# Nanobody design against a HAD-like domain protein

Target, a HAD-like domain protein: MKIIFLDIDGVLNNAMDIDEHQDVMLNGEYYGFYSPRCVDRLNSLTEKTGASIVLGSVWRSGLTIDEINELFTNMGINAKCIGKTDELHQRWAFRGNEIHKWMIDNKELIGSYYDFRSYVILDDDTDMLMWHNNNYVNCDPEIGMTDRTVSKAQAILNHAPCHDAGQEFI

Starting nanobody, numbered sequentially along the chain: DVQLVESGGGVVQPGGSLRLSCVASGYGAIITEAGWYRQAPGKEREKVAHITHKGTLYYADSAKGRFTISRDESKNTVYLQMNSLRPEDTAAYYCRARTSNRAAFYWGQGTLVTVSS

All structures and effects described here are computed predictions, not measurements, and real binding may differ.

1. The variant changes N to D at position 101 and F to M at position 105, both in the binder's CDR3. The pair is predicted to strengthen binding, and this design becomes the current lead. M105 keeps the phenylalanine's backbone hydrogen bond and packing with target Y30 but gives up target Y31 and G32, while binder A103 gains contact with target L63. Position 101 has no stable target contact before or after. The contacts do not clearly explain the gain, and neither change can be credited alone.

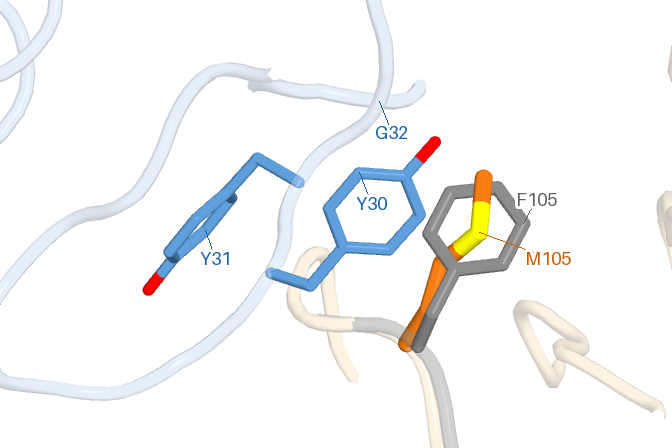
F to M at position 105, with the old side chain gray, the new one orange, and target Y30, Y31 and G32 blue. Throughout, dashed lines are the polar contacts of just the one model drawn; a bond that most other predictions lack is treated as absent in the text.

2. Y to R at position 58 in CDR2 comes with R to F at position 98 in CDR3. The modelled interaction gets far weaker, with no reliable placement of the binder. In the current lead, Y58 hydrogen-bonds to target N13 and the G10 backbone and lies against target N13, N14, A15, I18 and F33. Binder R98 hydrogen-bonds to the backbone of target Y31 and rests on target V58 and W59. Losing either set of contacts could account for the result, and neither change is kept.

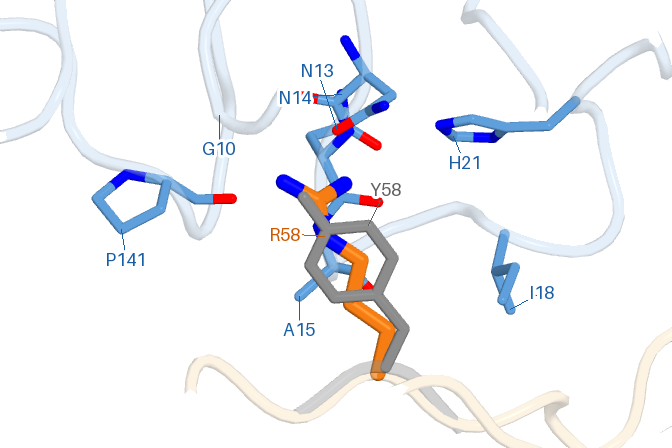
Y to R at position 58, overlaid on the earlier pose, with target G10, N13, N14, A15 and I18.

3. With R to K at position 98 and M back to F at position 105, the variant is less likely to bind, by the model, and is dropped. F105 recovers target Y31 and G32. K98 still hydrogen-bonds to the target Y31 backbone but no longer reaches target V58 or W59, and binder Y58 and A103 each lose a hydrogen bond to the target backbone. Arginine's flat guanidinium group may offer packing that lysine cannot, although position 105 may share the blame.

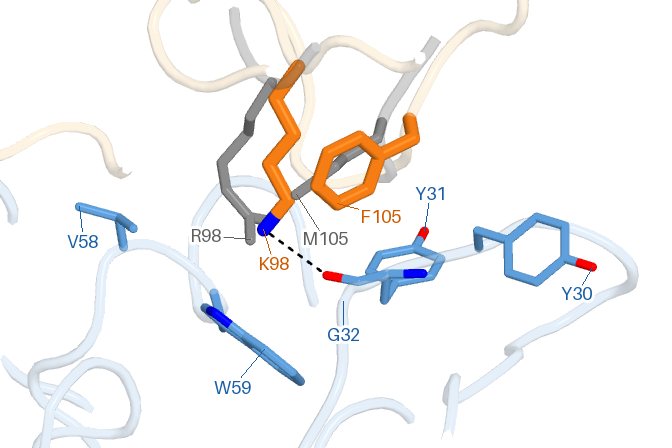
R to K at position 98 and M to F at position 105, with target Y30, Y31, G32, V58 and W59.

4. T to I at position 56 in CDR2 and R to E at position 98 are together predicted to destabilize the complex greatly, so the current lead stays. Before the changes, T56 touches target P141; afterwards, the model cannot place the binder with confidence. Glutamate cannot donate arginine's hydrogen bond to the target Y31 backbone and brings negative charge to an acidic site, which makes it the likelier cause.

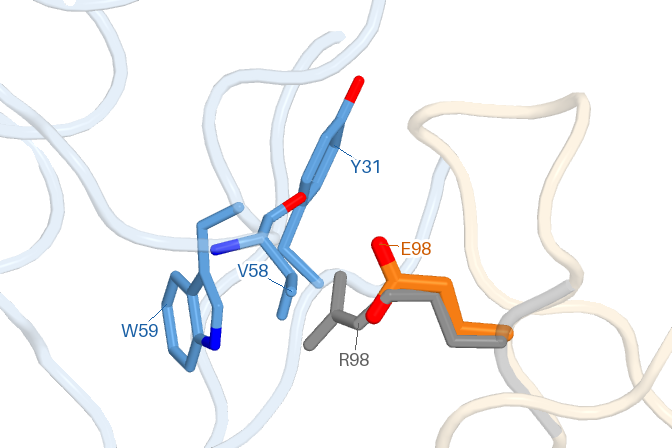
R to E at position 98, overlaid on the earlier pose, with target Y31, V58 and W59.

5. A to R at position 104 in CDR3 leaves predicted binding about the same and is not carried forward. Like alanine, the arginine lies against target E29 and Y31, and it adds a salt bridge to E29. Binder R102 loses its own bridge to that glutamate, however, so one ion pair seems simply to replace another.

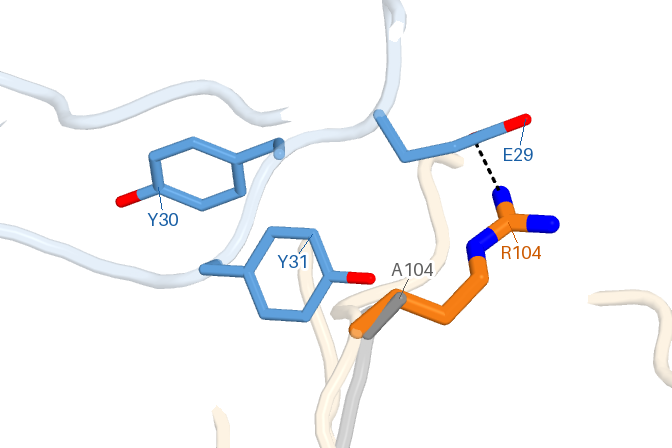
A to R at position 104, with target E29, Y30 and Y31.

6. The change is K to N at position 54 in CDR2. Its predicted effect is roughly neutral, and the current lead keeps lysine. K54 forms salt bridges with target D7, D123 and D124 but also sits near the positive target R95. N54 hydrogen-bonds to target D124, and binder T52 gains contact with target D9. The bridges may be worth less than they appear, once repulsion and the cost of removing water from charged groups are included.

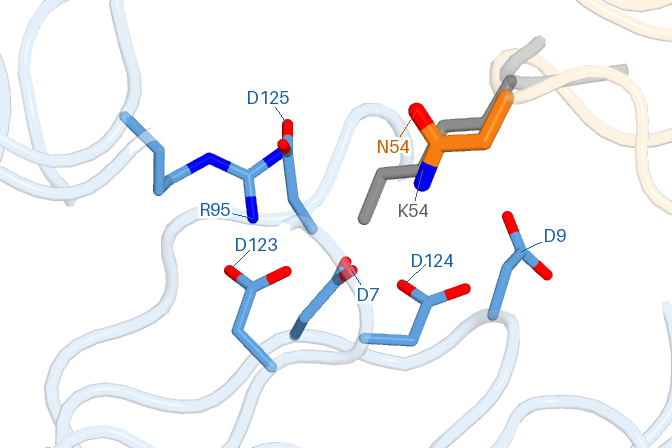
K to N at position 54, with target D7, R95, D123, D124 and D125.

7. This variant combines K to I at position 54 with Y to V at position 58. It is predicted to weaken binding sharply and is set aside. I54 only grazes target D124, offering the aspartate cluster no polar partner. Binder V58 still meets target A15 and I18 but lacks the tyrosine's hydrogen bonds and its reach to target N13, N14 and F33. Since position 54 tolerates asparagine, the missing tyrosine is a plausible cause, though a hydrophobic residue among aspartates may also hurt.

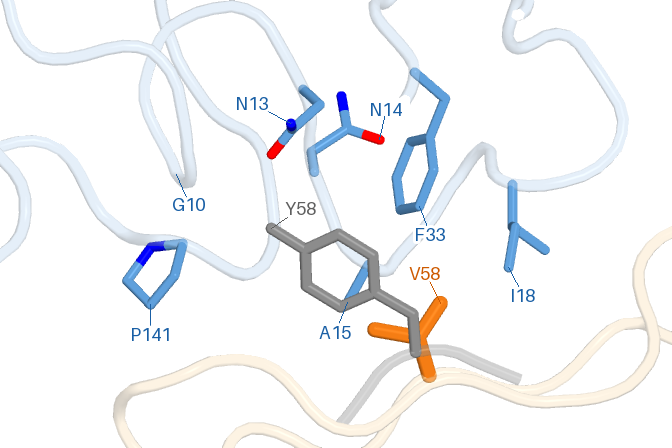
Y to V at position 58, with target G10, N13, N14, A15, I18 and F33.

8. Y to H at position 59 in CDR2 and A to Y at position 103 in CDR3 make the nanobody far less likely to bind, by the model. No dependable pose emerges, and both are discarded. In the current lead, Y59 only brushes target I18, whereas A103 nestles among target Y31, W59, S61 and L63 and shares a backbone hydrogen bond with S61. A tyrosine ring is probably too large for that space.

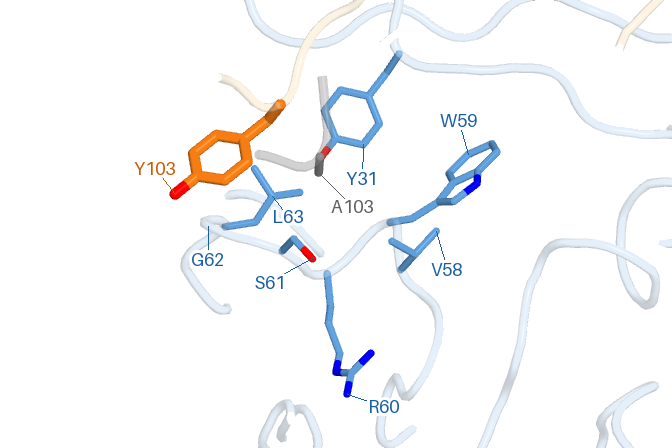
A to Y at position 103, with target Y31, W59, S61 and L63.

9. R to G at position 98 is paired with R to Y at position 102, also in CDR3. The predicted effect is strongly negative, the binding pose is uncertain, and the current lead stands. Glycine has no side chain to reach target Y31, V58 and W59, and tyrosine cannot reproduce the salt bridge from binder R102 to target E29. Both changes also remove positive charge facing an acidic surface.

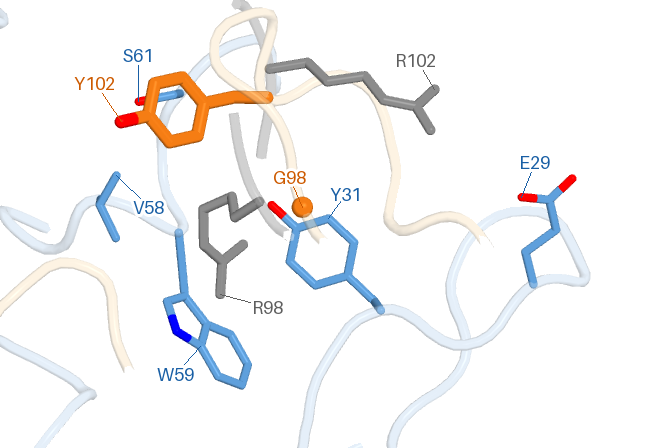
R to G at position 98 and R to Y at position 102, with target E29, Y31, V58 and W59.

10. R to L at position 98, made alone, is predicted to destabilize the complex severely and is not kept. The model finds no convincing pose. Leucine could in principle cover target V58 and W59, but it is shorter, uncharged and has no side-chain donor for the target Y31 backbone. This variant isolates the importance of binder R98 and suggests that hydrophobic contact alone is insufficient there.

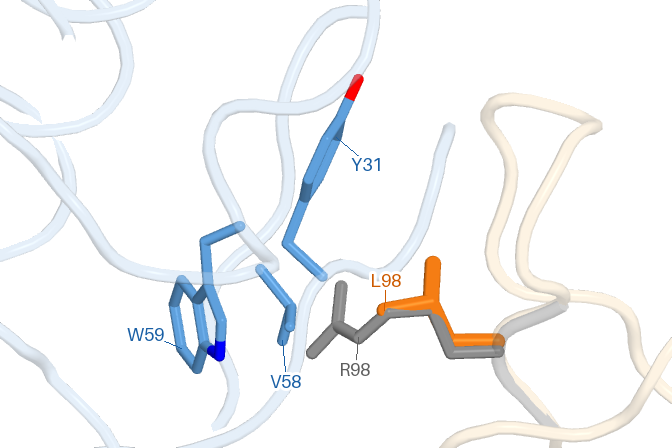
R to L at position 98, overlaid on the earlier pose, with target Y31, V58 and W59.

11. R to Y at position 96 in CDR3 is predicted to stabilize the complex, and the variant becomes the current lead. Both residues lie against target Y30, and binder M105 now also touches target Y31. The salt bridge that R96 makes with target D23 in the starting design is already absent before this change, so there is little to lose. An aromatic ring may simply be a better neighbour for the ring of target Y30.

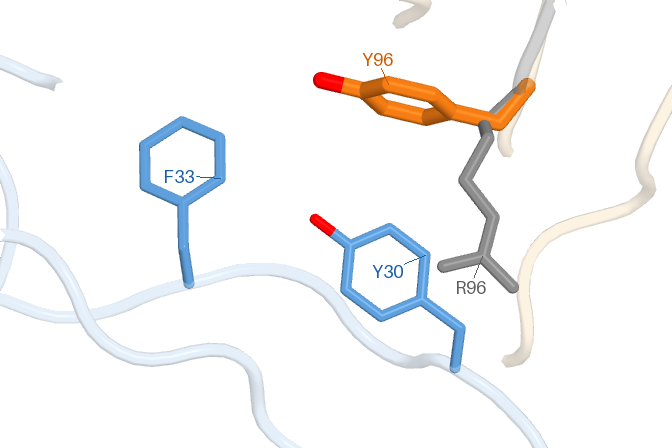
R to Y at position 96, with target Y30 and F33.

12. With Y to P at position 59 and R to Y at position 98, the modelled interaction gets much weaker, and neither change is retained. The binder has no well-defined placement. Its Y59 makes only glancing contact with target A15 and I18, but proline could distort the backbone next to binder Y58. Tyrosine at position 98 probably cannot match arginine's charge or hydrogen-bond geometry, in line with the other replacements there.

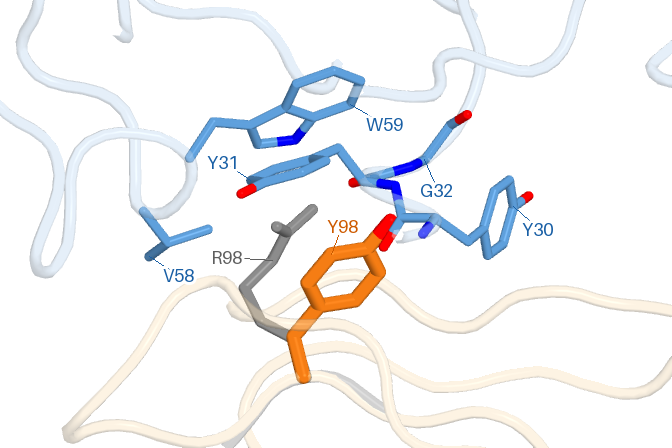
R to Y at position 98, overlaid on the earlier pose, with target Y31, V58 and W59.

13. A to P at position 104 and M to F at position 105 are predicted to weaken binding, leaving the current lead in place. P104 keeps alanine's contacts with target E29 and Y31, and F105 adds target G32. Nearby, however, binder R98 loses target W59 and binder A103 loses its backbone hydrogen bond to target S61. Both losses also accompany F105 in variant 3, hinting that the ring shifts the loop, though proline may contribute.

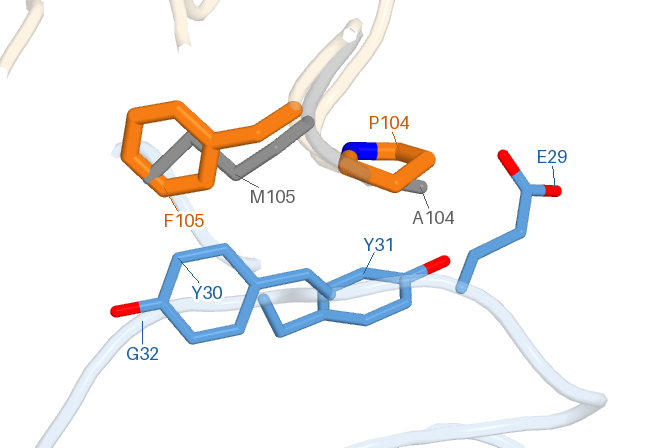
A to P at position 104 and M to F at position 105, with target E29, Y30, Y31 and G32.

14. The changes are R to S at position 102 and M to W at position 105. By the model, this variant is far less likely to bind, and it is dropped. S102 has no lasting target contact, so the salt bridge to target E29 disappears. W105 still lies against target Y30 and Y31 but trades the backbone pairing with Y30 for a hydrogen bond to the Y31 backbone. Binder Y37 and K54 also lose packing, suggesting a wider shift that either change could cause.

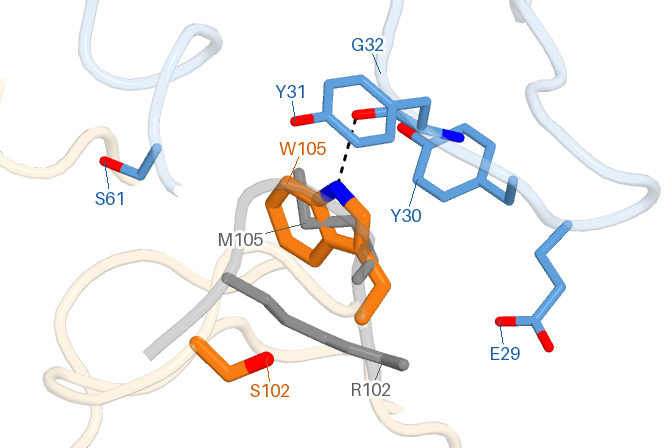
R to S at position 102 and M to W at position 105, with target E29, Y30 and Y31.

15. H to R at position 53 in CDR2 leaves the modelled interaction essentially unchanged, and histidine stays. H53 rests on target V58, whereas arginine gives up that contact and approaches the like-charged target R95. Elsewhere, binder Y58 gains target H21 and binder A103 loses its hydrogen bond to target S61. These differences may be small or may offset each other.

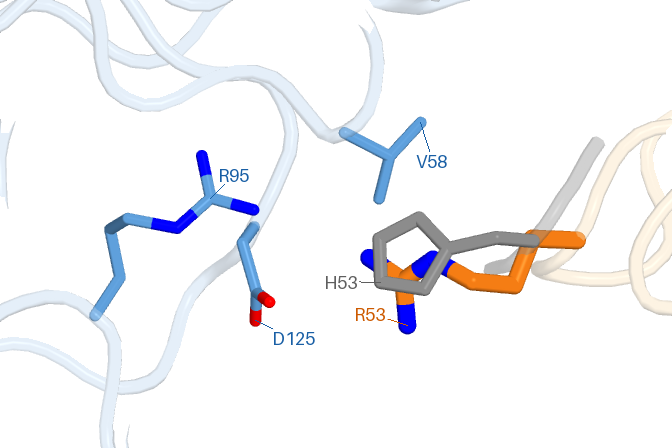
H to R at position 53, with target V58, R95 and D125.

16. A to S at position 29 and E to D at position 33 both lie in the binder's CDR1. Their predicted effect is positive, and the variant becomes the current lead. Position 29 has no persistent target contact in either form, and binder D33, like the glutamate, is close to the negative target D9. The shorter side chain might ease that repulsion, but no new contact explains the gain, and binder K54 even loses packing against target D124. The two changes are not tested separately.

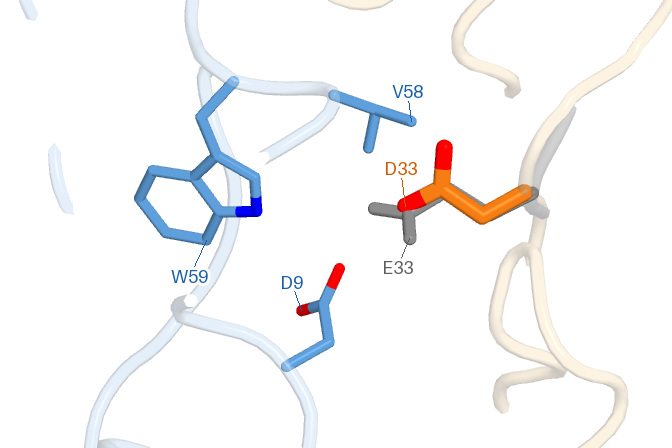
E to D at position 33, with target D9, V58 and W59.

Variant 16 is the best design overall and is predicted to bind far better than the starting nanobody. It carries A to S at position 29, E to D at 33, R to Y at 96, N to D at 101 and F to M at 105.

Final sequence: DVQLVESGGGVVQPGGSLRLSCVASGYGSIITDAGWYRQAPGKEREKVAHITHKGTLYYADSAKGRFTISRDESKNTVYLQMNSLRPEDTAAYYCYARTSDRAAMYWGQGTLVTVSS

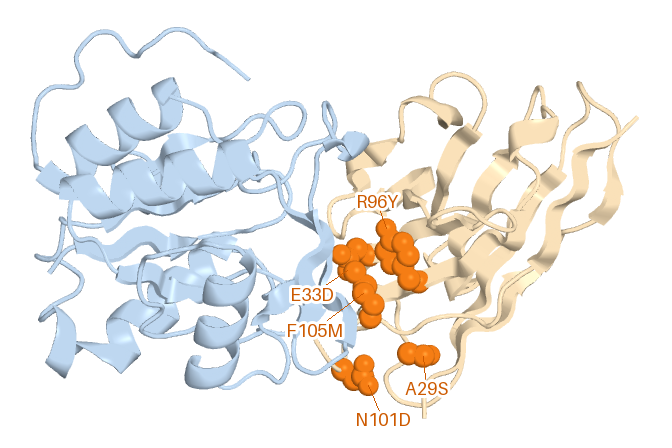
The final complex, with the target pale blue, the binder pale orange and the side chains that differ from the start as orange spheres.

Against this target, the predictions most clearly favor arginine at binder position 98, where it combines a hydrogen bond to the target Y31 backbone with packing against target V58 and W59. Every variant that replaces it fares worse, even with lysine, though only leucine is tested alone. Paired changes also point to tyrosine at binder position 58 for the patch around target N13, a small residue at 103, and a positive residue at 102 for target E29.

Around target Y30, the model prefers tyrosine to arginine at binder position 96 and, less certainly, flexible methionine to aromatic rings at 105. The binder's framework residues Y37 and K47 also engage this region, including target D23, but are untested. Binder S29 and D33 are favored as a pair, and position 54 accepts lysine or asparagine beside the target's aspartates.

Although the site is acidic, extra arginine at binder position 53 or 104 brings no predicted gain. The changes to avoid, by these predictions, are replacing binder R98 or Y58 and crowding positions 103 and 105 with large rings.